Supplementary note: sequence changes in an antibody Fv against a HigA-family antidote protein from Rubritalea profundi

The target is an addiction module antidote protein of the HigA family from the bacterium Rubritalea profundi, and the sequence used here may be one domain of it. Proteins of this family are generally the antitoxin half of a toxin-antitoxin pair. Structures and outcomes alike are computed, not measured: what follows is what a structural model considers likely, and no experiment has checked it.

Target sequence: MSNTQQNKMKTIPRINPAVQLLKDELKHRIISQTKLAAECSVSKGMISDIVHDRKRISVEMALKLEAFLGIRANIWLEAQLNYEIHQARQCLKSA

The binder is an antibody Fv, with a heavy chain (HC) and a light chain (LC), each numbered sequentially from its first residue.

Starting Fv, HC then LC: VH: QVQLVQSGAEVKKPGASVKVSCKASGYTFTSYFISWVRQAPGQGLEWMGVIGSIFPIKYAQKLQGRVTMTTDTSTSTAYMELRSLRSDDTAVYYCARGPPFSMAVWGQGTTVTVSS VL: DIQMTQSPSSLSASVGDRVTITCRASEDVSSFLSWYQQKPGKAPKLLIYAASKLQTGVPSRFSGSGSGTDFTLTISSLQPEDFATYYCQQTYNNSTFGQGTKLEIK

Backbone model:
Amino acid sequence: MSNTQQNKMKTIPRINPAVQLLKDELKHRIISQTKLAAECSVSKGMISDIVHDRKRISVEMALKLEAFLGIRANIWLEAQLNYEIHQARQCLKSA
Amino acid sequence: QVQLVQSGAEVKKPGASVKVSCKASGYTFTSYFISWVRQAPGQGLEWMGVIGSIFPIKYAQKLQGRVTMTTDTSTSTAYMELRSLRSDDTAVYYCARGPPFSMAVWGQGTTVTVSS
Amino acid sequence: DIQMTQSPSSLSASVGDRVTITCRASEDVSSFLSWYQQKPGKAPKLLIYAASKLQTGVPSRFSGSGSGTDFTLTISSLQPEDFATYYCQQTYNNSTFGQGTKLEIK
Repeated sequence: MSNTQQNKMKTIPRINPAVQLLKDELKHRIISQTKLAAECSVSKGMISDIVHDRKRISVEMALKLEAFLGIRANIWLEAQLNYEIHQARQCLKSA
Repeated sequence: QVQLVQSGAEVKKPGASVKVSCKASGYTFTSYFISWVRQAPGQGLEWMGVIGSIFPIKYAQKLQGRVTMTTDTSTSTAYMELRSLRSDDTAVYYCARGPPFSMAVWGQGTTVTVSS
Repeated sequence: DIQMTQSPSSLSASVGDRVTITCRASEDVSSFLSWYQQKPGKAPKLLIYAASKLQTGVPSRFSGSGSGTDFTLTISSLQPEDFATYYCQQTYNNSTFGQGTKLEIK
């Protein structure tokens, strides 16, 4: 059994990891949600929903994050997809 | 303050294995990838691979089969193990944290010497 | 693997000079290219990411340009502390570094 498989199973994130990455980057770069909204040409409400894990990151938003933060769109989307698959599998087990 | 602290220098014989640790502090460990990069004496930087909590591990093709990268999230520590050591594996081994395409924070480096 | 070729492999320059280092990718890497500075006995230091974005704390005399396959790092007015080896890195796919460019004082 690979250590990567065990690491994934032991590290079950409580929120979408793409959201956590965004929060960490905003903190480290000292960027407000208002500034992020302006740079991405979206409402502050949209950013607040993403940051509070109420709304998933779309392909369009991921491209905007790539342009502004320099983190590839596929990193945002793959992090989110892997999390969503994991959550769905857990729901199937509980059902 | 973001910091990566690596384990100490190692001296190994050909055929042995080495496992280098990289302890992270000052950030959310699971939000970032850890990359491993090595540098042989007088040579350039060589990417070895990357590990993240939510992605498949990627290894440099030339090291596939000899390298294993792992993490322990409870101690915020990444590990790189290189097996079947050869003399040309003598290098300084770095861990680095970054967004998936850049490495903004580096460990201090771990010297691994492989000699007969 | 995507090959990264830097030019020149070494150069000599004087304080105050404008210095240009180039990096060529064997395939289109879009803007996923970083530049690093390394001094002897030290870990590399990130200067530029996403081809042209300046890392926090890096002096504005450093700039990056390019996209696709051809990239340039420019130091507009060389300072004594800029003598080092410089590396480009593509992060598009299975990251790779250029061979390095050693910048020496003339």

The modelled site is mostly helical. One helix offers the target's L21, D24, E25, H28 and R29, a mixture of acidic, basic and greasy groups. Another offers I75, E78, A79 and N82, and the loop before it presents G70, I71 and R72. In the starting design, HC Y32 packs on L21, D24 and E25 and hydrogen-bonds to E25, while HC S31 hydrogen-bonds to D24. HC F33 and P100 rest on I75, HC I54 and F55 lie along A79, and HC P99 meets I71. On the other side, LC F32 packs on E66 and R72, and LC Y49 hydrogen-bonds to R29.

Trial 1 combines two mutations in the starting design: S to M at HC position 102, in CDR-H3, and Y to F at LC position 49, a framework residue beside CDR-L2. S102 has no steady contact with the target, while Y49 hydrogen-bonds to R29. Predicted binding is stronger, and both mutations are carried forward. M102 only grazes the R29 and L69 to I71 region; F49 gives up the hydrogen bond and packs on R29 and G70. The added nonpolar surface may help, but the pose also shifts and the two contributions cannot be separated.

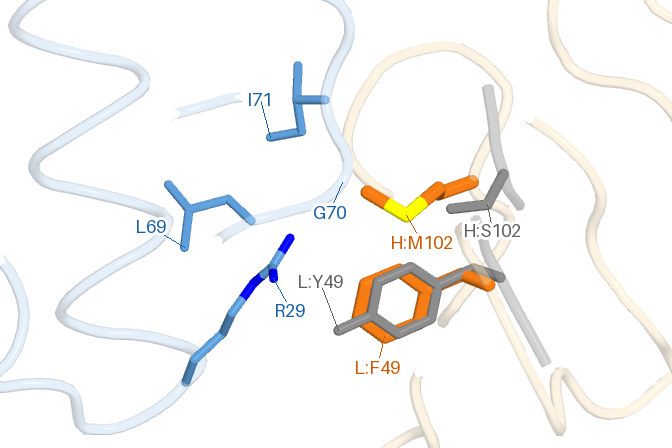
Close-up of S to M at HC position 102 and Y to F at LC position 49, with old side chains in gray, new ones in orange, and target residues R29, L69, G70 and I71 in blue. Dashes in these pictures mark polar contacts in a single prediction; the text goes by what most predictions agree on, which may be fewer bonds.

Trial 2 makes the mutation P to D at HC position 100, in CDR-H3, where P100 packs on the target's I75. Predicted binding is stronger, so D100 joins the best design so far. Its side chain forms a salt bridge with R72, hydrogen-bonds to that residue's backbone and packs against it. The likely reason is charge: an acid now faces a basic residue that proline could not engage in this way.

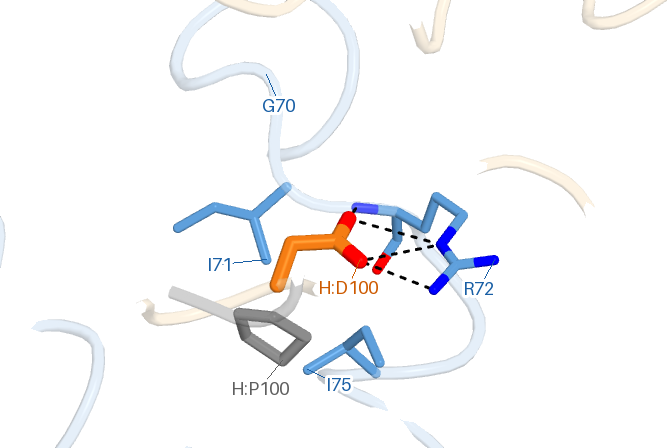
Close-up of P to D at HC position 100, with target residues G70, I71, R72 and I75.

Trial 3 tests Y to F at HC position 32, in CDR-H1. Y32 packs on L21, D24, E25 and H28 and hydrogen-bonds to E25 and H28. Predicted binding is essentially unchanged, and the best design so far keeps Y32. F32 has no steady contact with the target, as expected for hydrogen bonds once the hydroxyl is gone. The pose shifts, and new packing by HC F33 on L21 and HC F101 on R72 may make up for the loss.

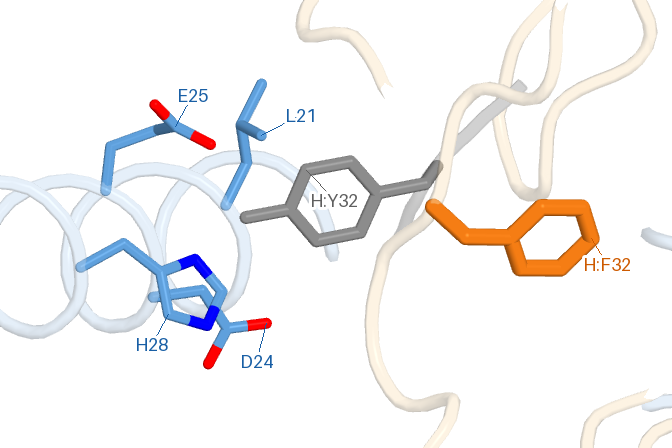
Close-up of Y to F at HC position 32, with target residues L21, D24, E25 and H28.

Trial 4 concerns HC position 54, in CDR-H2, with the mutation I to L. I54 packs on P17 and A79. Predicted binding is stronger, and L54 is retained. The new residue packs on N82, Y83 and H86, and its backbone hydrogen-bonds to N82. Leucine is no larger than isoleucine, so a plausible reason is its different branching, which lets a similar greasy group settle elsewhere on the helix.

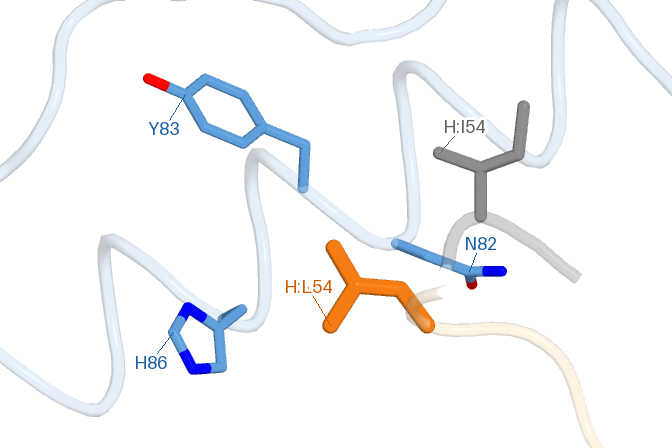
Close-up of I to L at HC position 54, the old binder laid onto the new pose, with target residues N82, Y83 and H86.

Trial 5 pairs F to Y at HC position 55 with D to L at HC position 100. F55 packs on E78 and A79; D100 holds R72 through its salt bridge and hydrogen bond and also packs on I75. Predicted binding is much weaker, and neither mutation is kept. Y55 merely brushes I75 and E78, and L100 retains only the packing on I75. Losing the charge pairing with R72 probably matters, though the trial does not isolate it from the change at position 55.

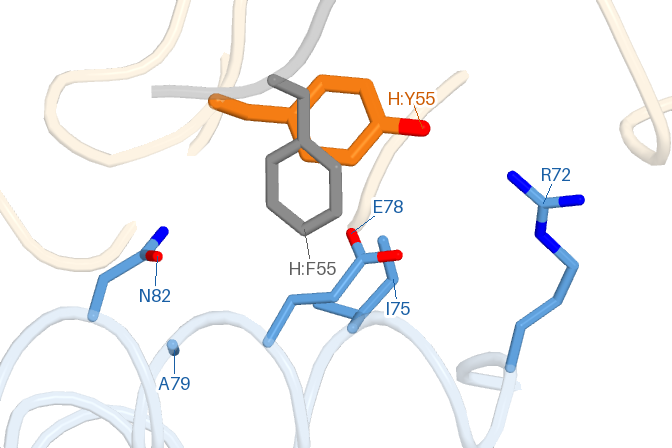
Close-up of F to Y at HC position 55, with target residues R72, I75, E78, A79 and N82.

Trial 6 makes the single mutation F to Y at LC position 49, where F49 packs on R29. Predicted binding is weaker, and F49 stays. Y49 hydrogen-bonds to R29 and packs on both R29 and G70, so its own contacts look richer, not poorer. The neighbouring LC A50, however, loses its packing on G70. One inference is that the extra hydroxyl costs more here than its hydrogen bond returns.

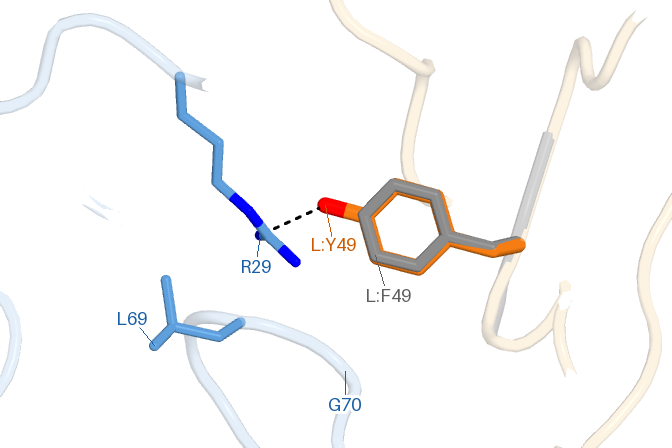
Close-up of F to Y at LC position 49, the old binder laid onto the new pose, with target residues R29, L69 and G70.

Trial 7 places W at the same LC position 49, again in place of the F49 that packs on R29. Predicted binding is much weaker, and the mutation is dropped. W49 packs on R29, L69 and G70, but LC A50 loses G70, LC K53 loses L69, and HC Y32 loses its hydrogen bond to H28. The larger ring system probably crowds out its neighbours.

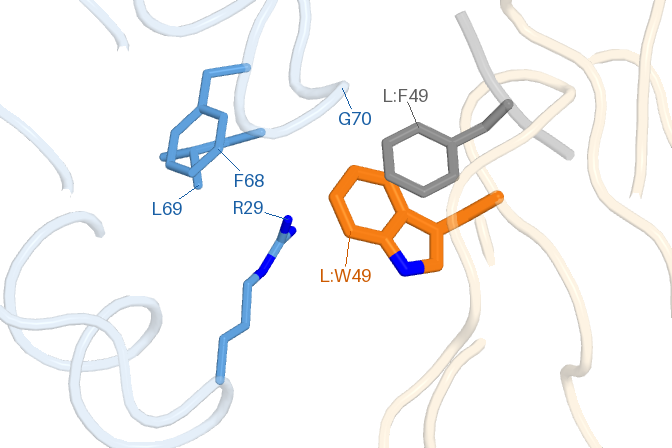
Close-up of F to W at LC position 49, with target residues R29, F68, L69 and G70.

Trial 8 examines M to L at HC position 102, where M102 makes only marginal contact with G70. Predicted binding is weaker, and M102 remains. L102 touches G70 just as lightly, so the direct contacts do not explain the result. The one recorded loss is the packing of LC A50 on G70.

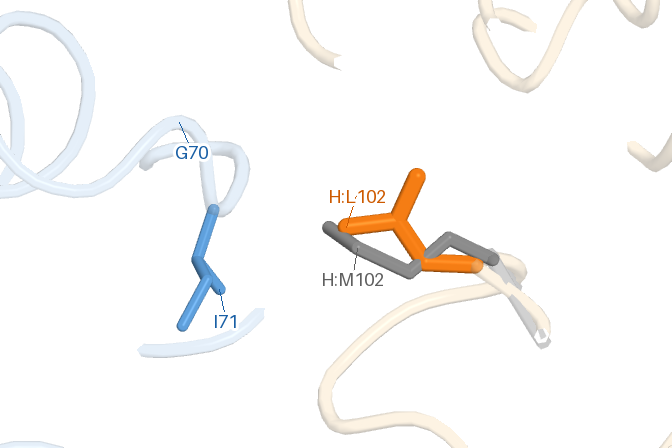
Close-up of M to L at HC position 102, with target residues G70 and I71.

Trial 9 joins Y to F at HC position 27, in CDR-H1, with A to S at LC position 50, in CDR-L2. Y27 lightly meets H28, and A50 packs on G70. Predicted binding is weaker, and the best design so far stands. F27 skims D24 and H28, while S50 has only a faint contact with G70. LC F49 also loses R29, and LC K53 loses L69 and G70. Serine's added polarity may suit the spot beside G70 poorly, but the effect of F27 is not separated from it.

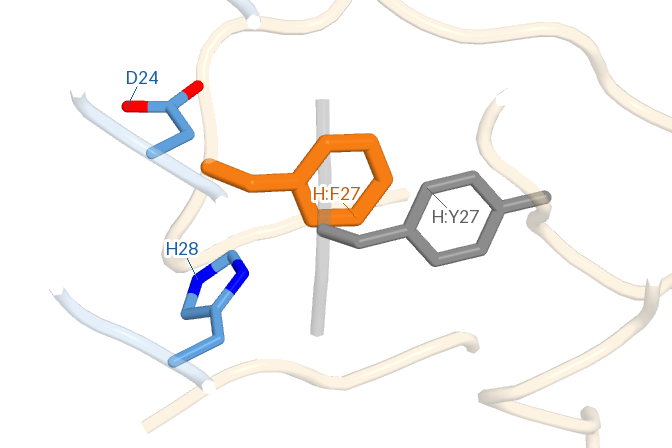
Close-up of Y to F at HC position 27, with target residues D24 and H28.

Trial 10 brings together S to G at HC position 31 and L to Y at HC position 54. S31 packs on L21; L54 packs on N82, Y83 and H86, with its backbone hydrogen-bonded to N82. Predicted binding is stronger, and both mutations are carried forward. G31 comes only marginally close to P17 and L21. Y54 keeps all the contacts of L54 and adds packing on P17, as a longer aromatic side chain might, yet the gain cannot be assigned to either mutation.

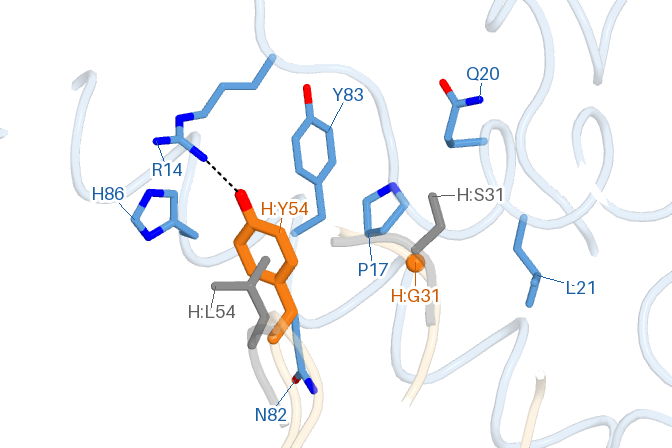
Close-up of S to G at HC position 31 and L to Y at HC position 54, with target residues R14, P17, Q20, L21, N82, Y83 and H86.

Trial 11 returns to LC position 50 with A to L; A50 packs on G70. Predicted binding is much weaker, and A50 is kept. L50 still packs on G70, but the pose shifts: LC F49 loses R29, LC K53 loses L69, and HC Y54 loses N82. The likely problem is size, since leucine needs room that alanine does not.

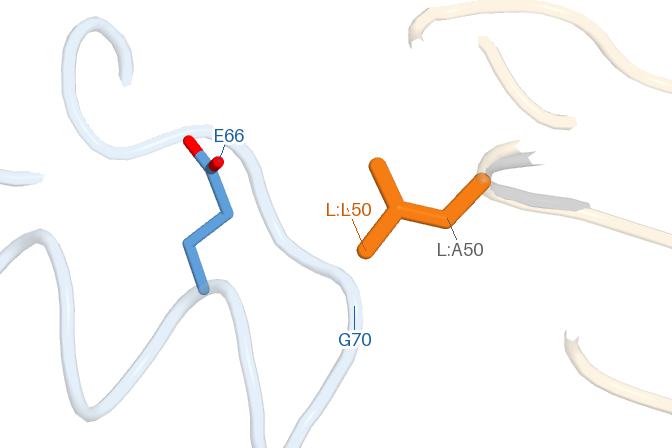
Close-up of A to L at LC position 50, the old binder laid onto the new pose, with target residues E66 and G70.

Trial 12 applies three mutations: Y to R at HC position 32, F to V at LC position 32, and T to S at LC position 91. HC Y32 packs on L21, D24 and E25 and hydrogen-bonds to E25 and H28. LC F32 packs on E66 and R72, and the backbone of LC T91 hydrogen-bonds to R72. Predicted binding is much weaker, and all three are rejected. LC V32 and S91 preserve those contacts, whereas HC R32 narrows to D24, with packing and a salt bridge. Arginine's new charge pairing may not replace the broader contacts of tyrosine, though the three mutations are not tested apart.

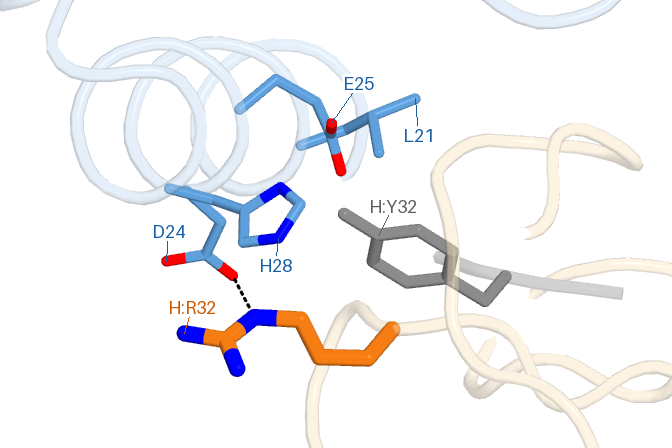
Close-up of Y to R at HC position 32, with target residues L21, D24, E25 and H28.

Trial 13 also carries three mutations: Y to N at HC position 27, G to N at HC position 52, and S to E at LC position 30. None of the three original residues has a steady contact with the target. Predicted binding is stronger, and the set is adopted. The new residues make no steady contact either, so the contacts offer no direct explanation. The pose shifts, HC D100 gains packing on I71, and HC Y54 loses its packing on N82. Which mutation matters is unknown.

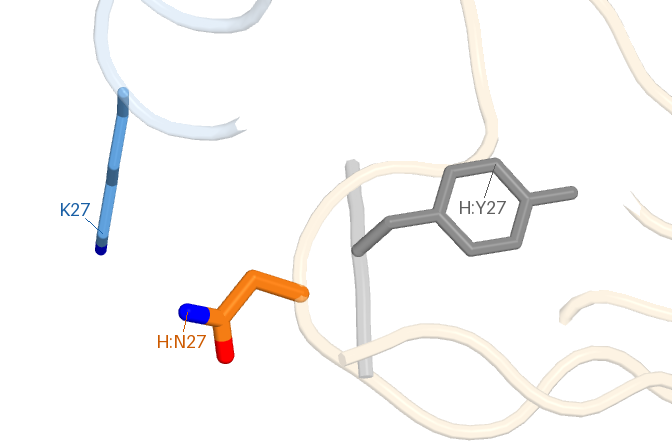
Close-up of Y to N at HC position 27, the old binder laid onto the new pose, with target residue K27.

Trial 14 changes Y to L at HC position 54. In the shifted pose, Y54 packs on P13 and P17, and its backbone hydrogen-bonds to N82. Predicted binding is about the same, and Y54 stays in place. L54 keeps P17 and the backbone hydrogen bond, losing only P13. Either side chain apparently supplies enough nonpolar surface.

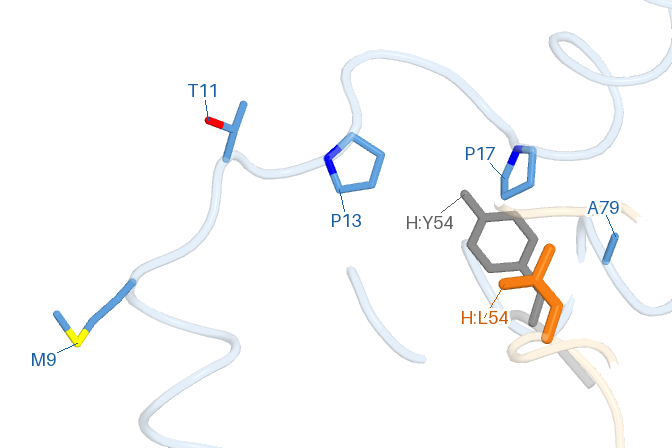
Close-up of Y to L at HC position 54, with target residues M9, T11, P13, P17 and A79.

Trial 15 combines Y to I at HC position 54 with T to E at LC position 91. Y54 has the contacts just described, and the backbone of T91 hydrogen-bonds to R72. Predicted binding is weaker, and neither mutation is taken up. I54 packs on P17 and A79 but lacks the backbone hydrogen bond to N82; E91 keeps its own to R72. That missing bond may contribute, although E91 could also be responsible.

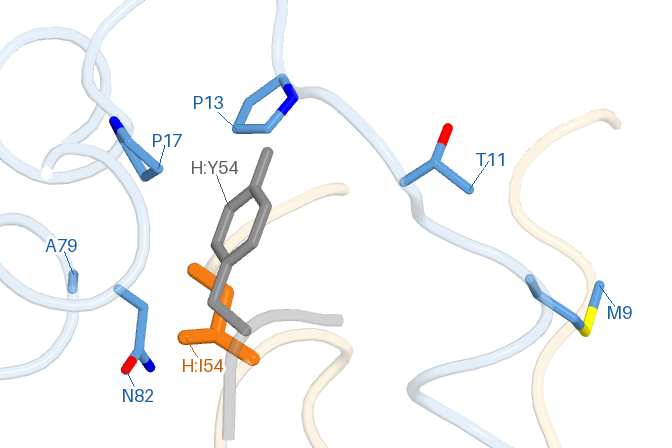
Close-up of Y to I at HC position 54, with target residues M9, T11, P13, P17, A79 and N82.

Trial 16 introduces S to Q at HC position 53, Y to E at HC position 54, and P to F at HC position 99. S53 grazes K10, Y54 packs on P13 and P17 with its backbone bonded to N82, and P99 packs on E25 and I71. Predicted binding is much weaker, and the best design so far is unchanged. Q53 has no steady contact, E54 retains only P17, and F99 barely reaches I75. HC D100 also loses its hydrogen bond to the backbone of R72. A charged group among prolines is a likely handicap, but the three effects are entangled.

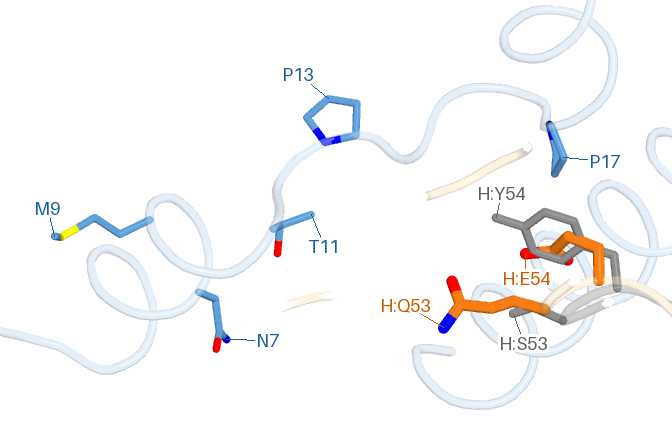
Close-up of S to Q at HC position 53 and Y to E at HC position 54, with target residues N7, M9, T11, P13 and P17.

The overall best is the design adopted in trial 13, with predicted binding much stronger than that of the starting Fv.

Final Fv, HC then LC: VH: QVQLVQSGAEVKKPGASVKVSCKASGNTFTGYFISWVRQAPGQGLEWMGVINSYFPIKYAQKLQGRVTMTTDTSTSTAYMELRSLRSDDTAVYYCARGPDFMMAVWGQGTTVTVSS VL: DIQMTQSPSSLSASVGDRVTITCRASEDVESFLSWYQQKPGKAPKLLIFAASKLQTGVPSRFSGSGSGTDFTLTISSLQPEDFATYYCQQTYNNSTFGQGTKLEIK

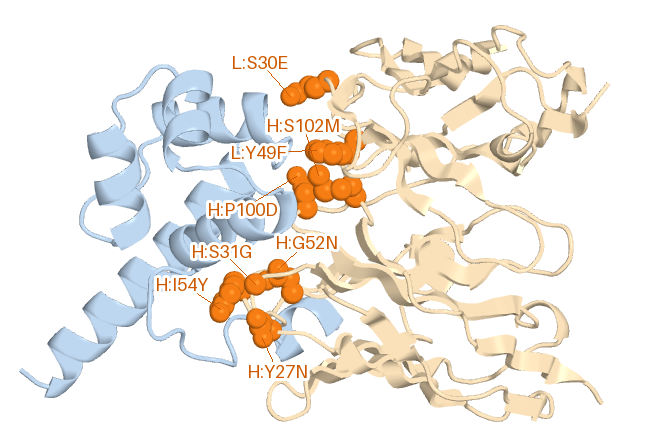
The whole final complex, with the target in pale blue, the binder in pale orange, and the side chains that differ from the start as orange spheres.

Taken together, the predictions favor a binder that meets R72 with an acid. HC D100 is the clearest case: it improves on proline by itself, and its replacement by leucine accompanies a large loss, though alongside a change at position 55. HC position 32, facing L21, D24, E25 and H28, favors an aromatic ring. Tyrosine and phenylalanine score alike, so the hydroxyl is not essential, while arginine appears only in a poor combination.

At HC position 54, beside P17 and N82, the predictions favor leucine or tyrosine. Isoleucine is worse than leucine when tested alone, and glutamate is best avoided, though it is tested only with other mutations. HC F55 and P99 are sensibly left alone, since their replacements occur only in much weaker combinations.

On the light chain, position 49 favors phenylalanine against R29 and G70; tyrosine is worse and tryptophan much worse, so an added hydrogen bond or more surface is no guarantee of a gain. Position 50 needs to stay small: leucine is clearly unfavorable, and serine is doubtful. LC F32, on E66 and R72, and LC K53, whose side chain hydrogen-bonds to the backbone of A67 and F68, complete this side. LC T91 and Y92 reach R72 through their backbones, a contact that at position 91 survives every side chain tried.

Finally, some preferences have no visible contact behind them. Methionine is favored over leucine at HC position 102, and the helpful set at HC positions 27 and 52 and LC position 30 never steadily touches the target. These are better treated as observations to test than as rules.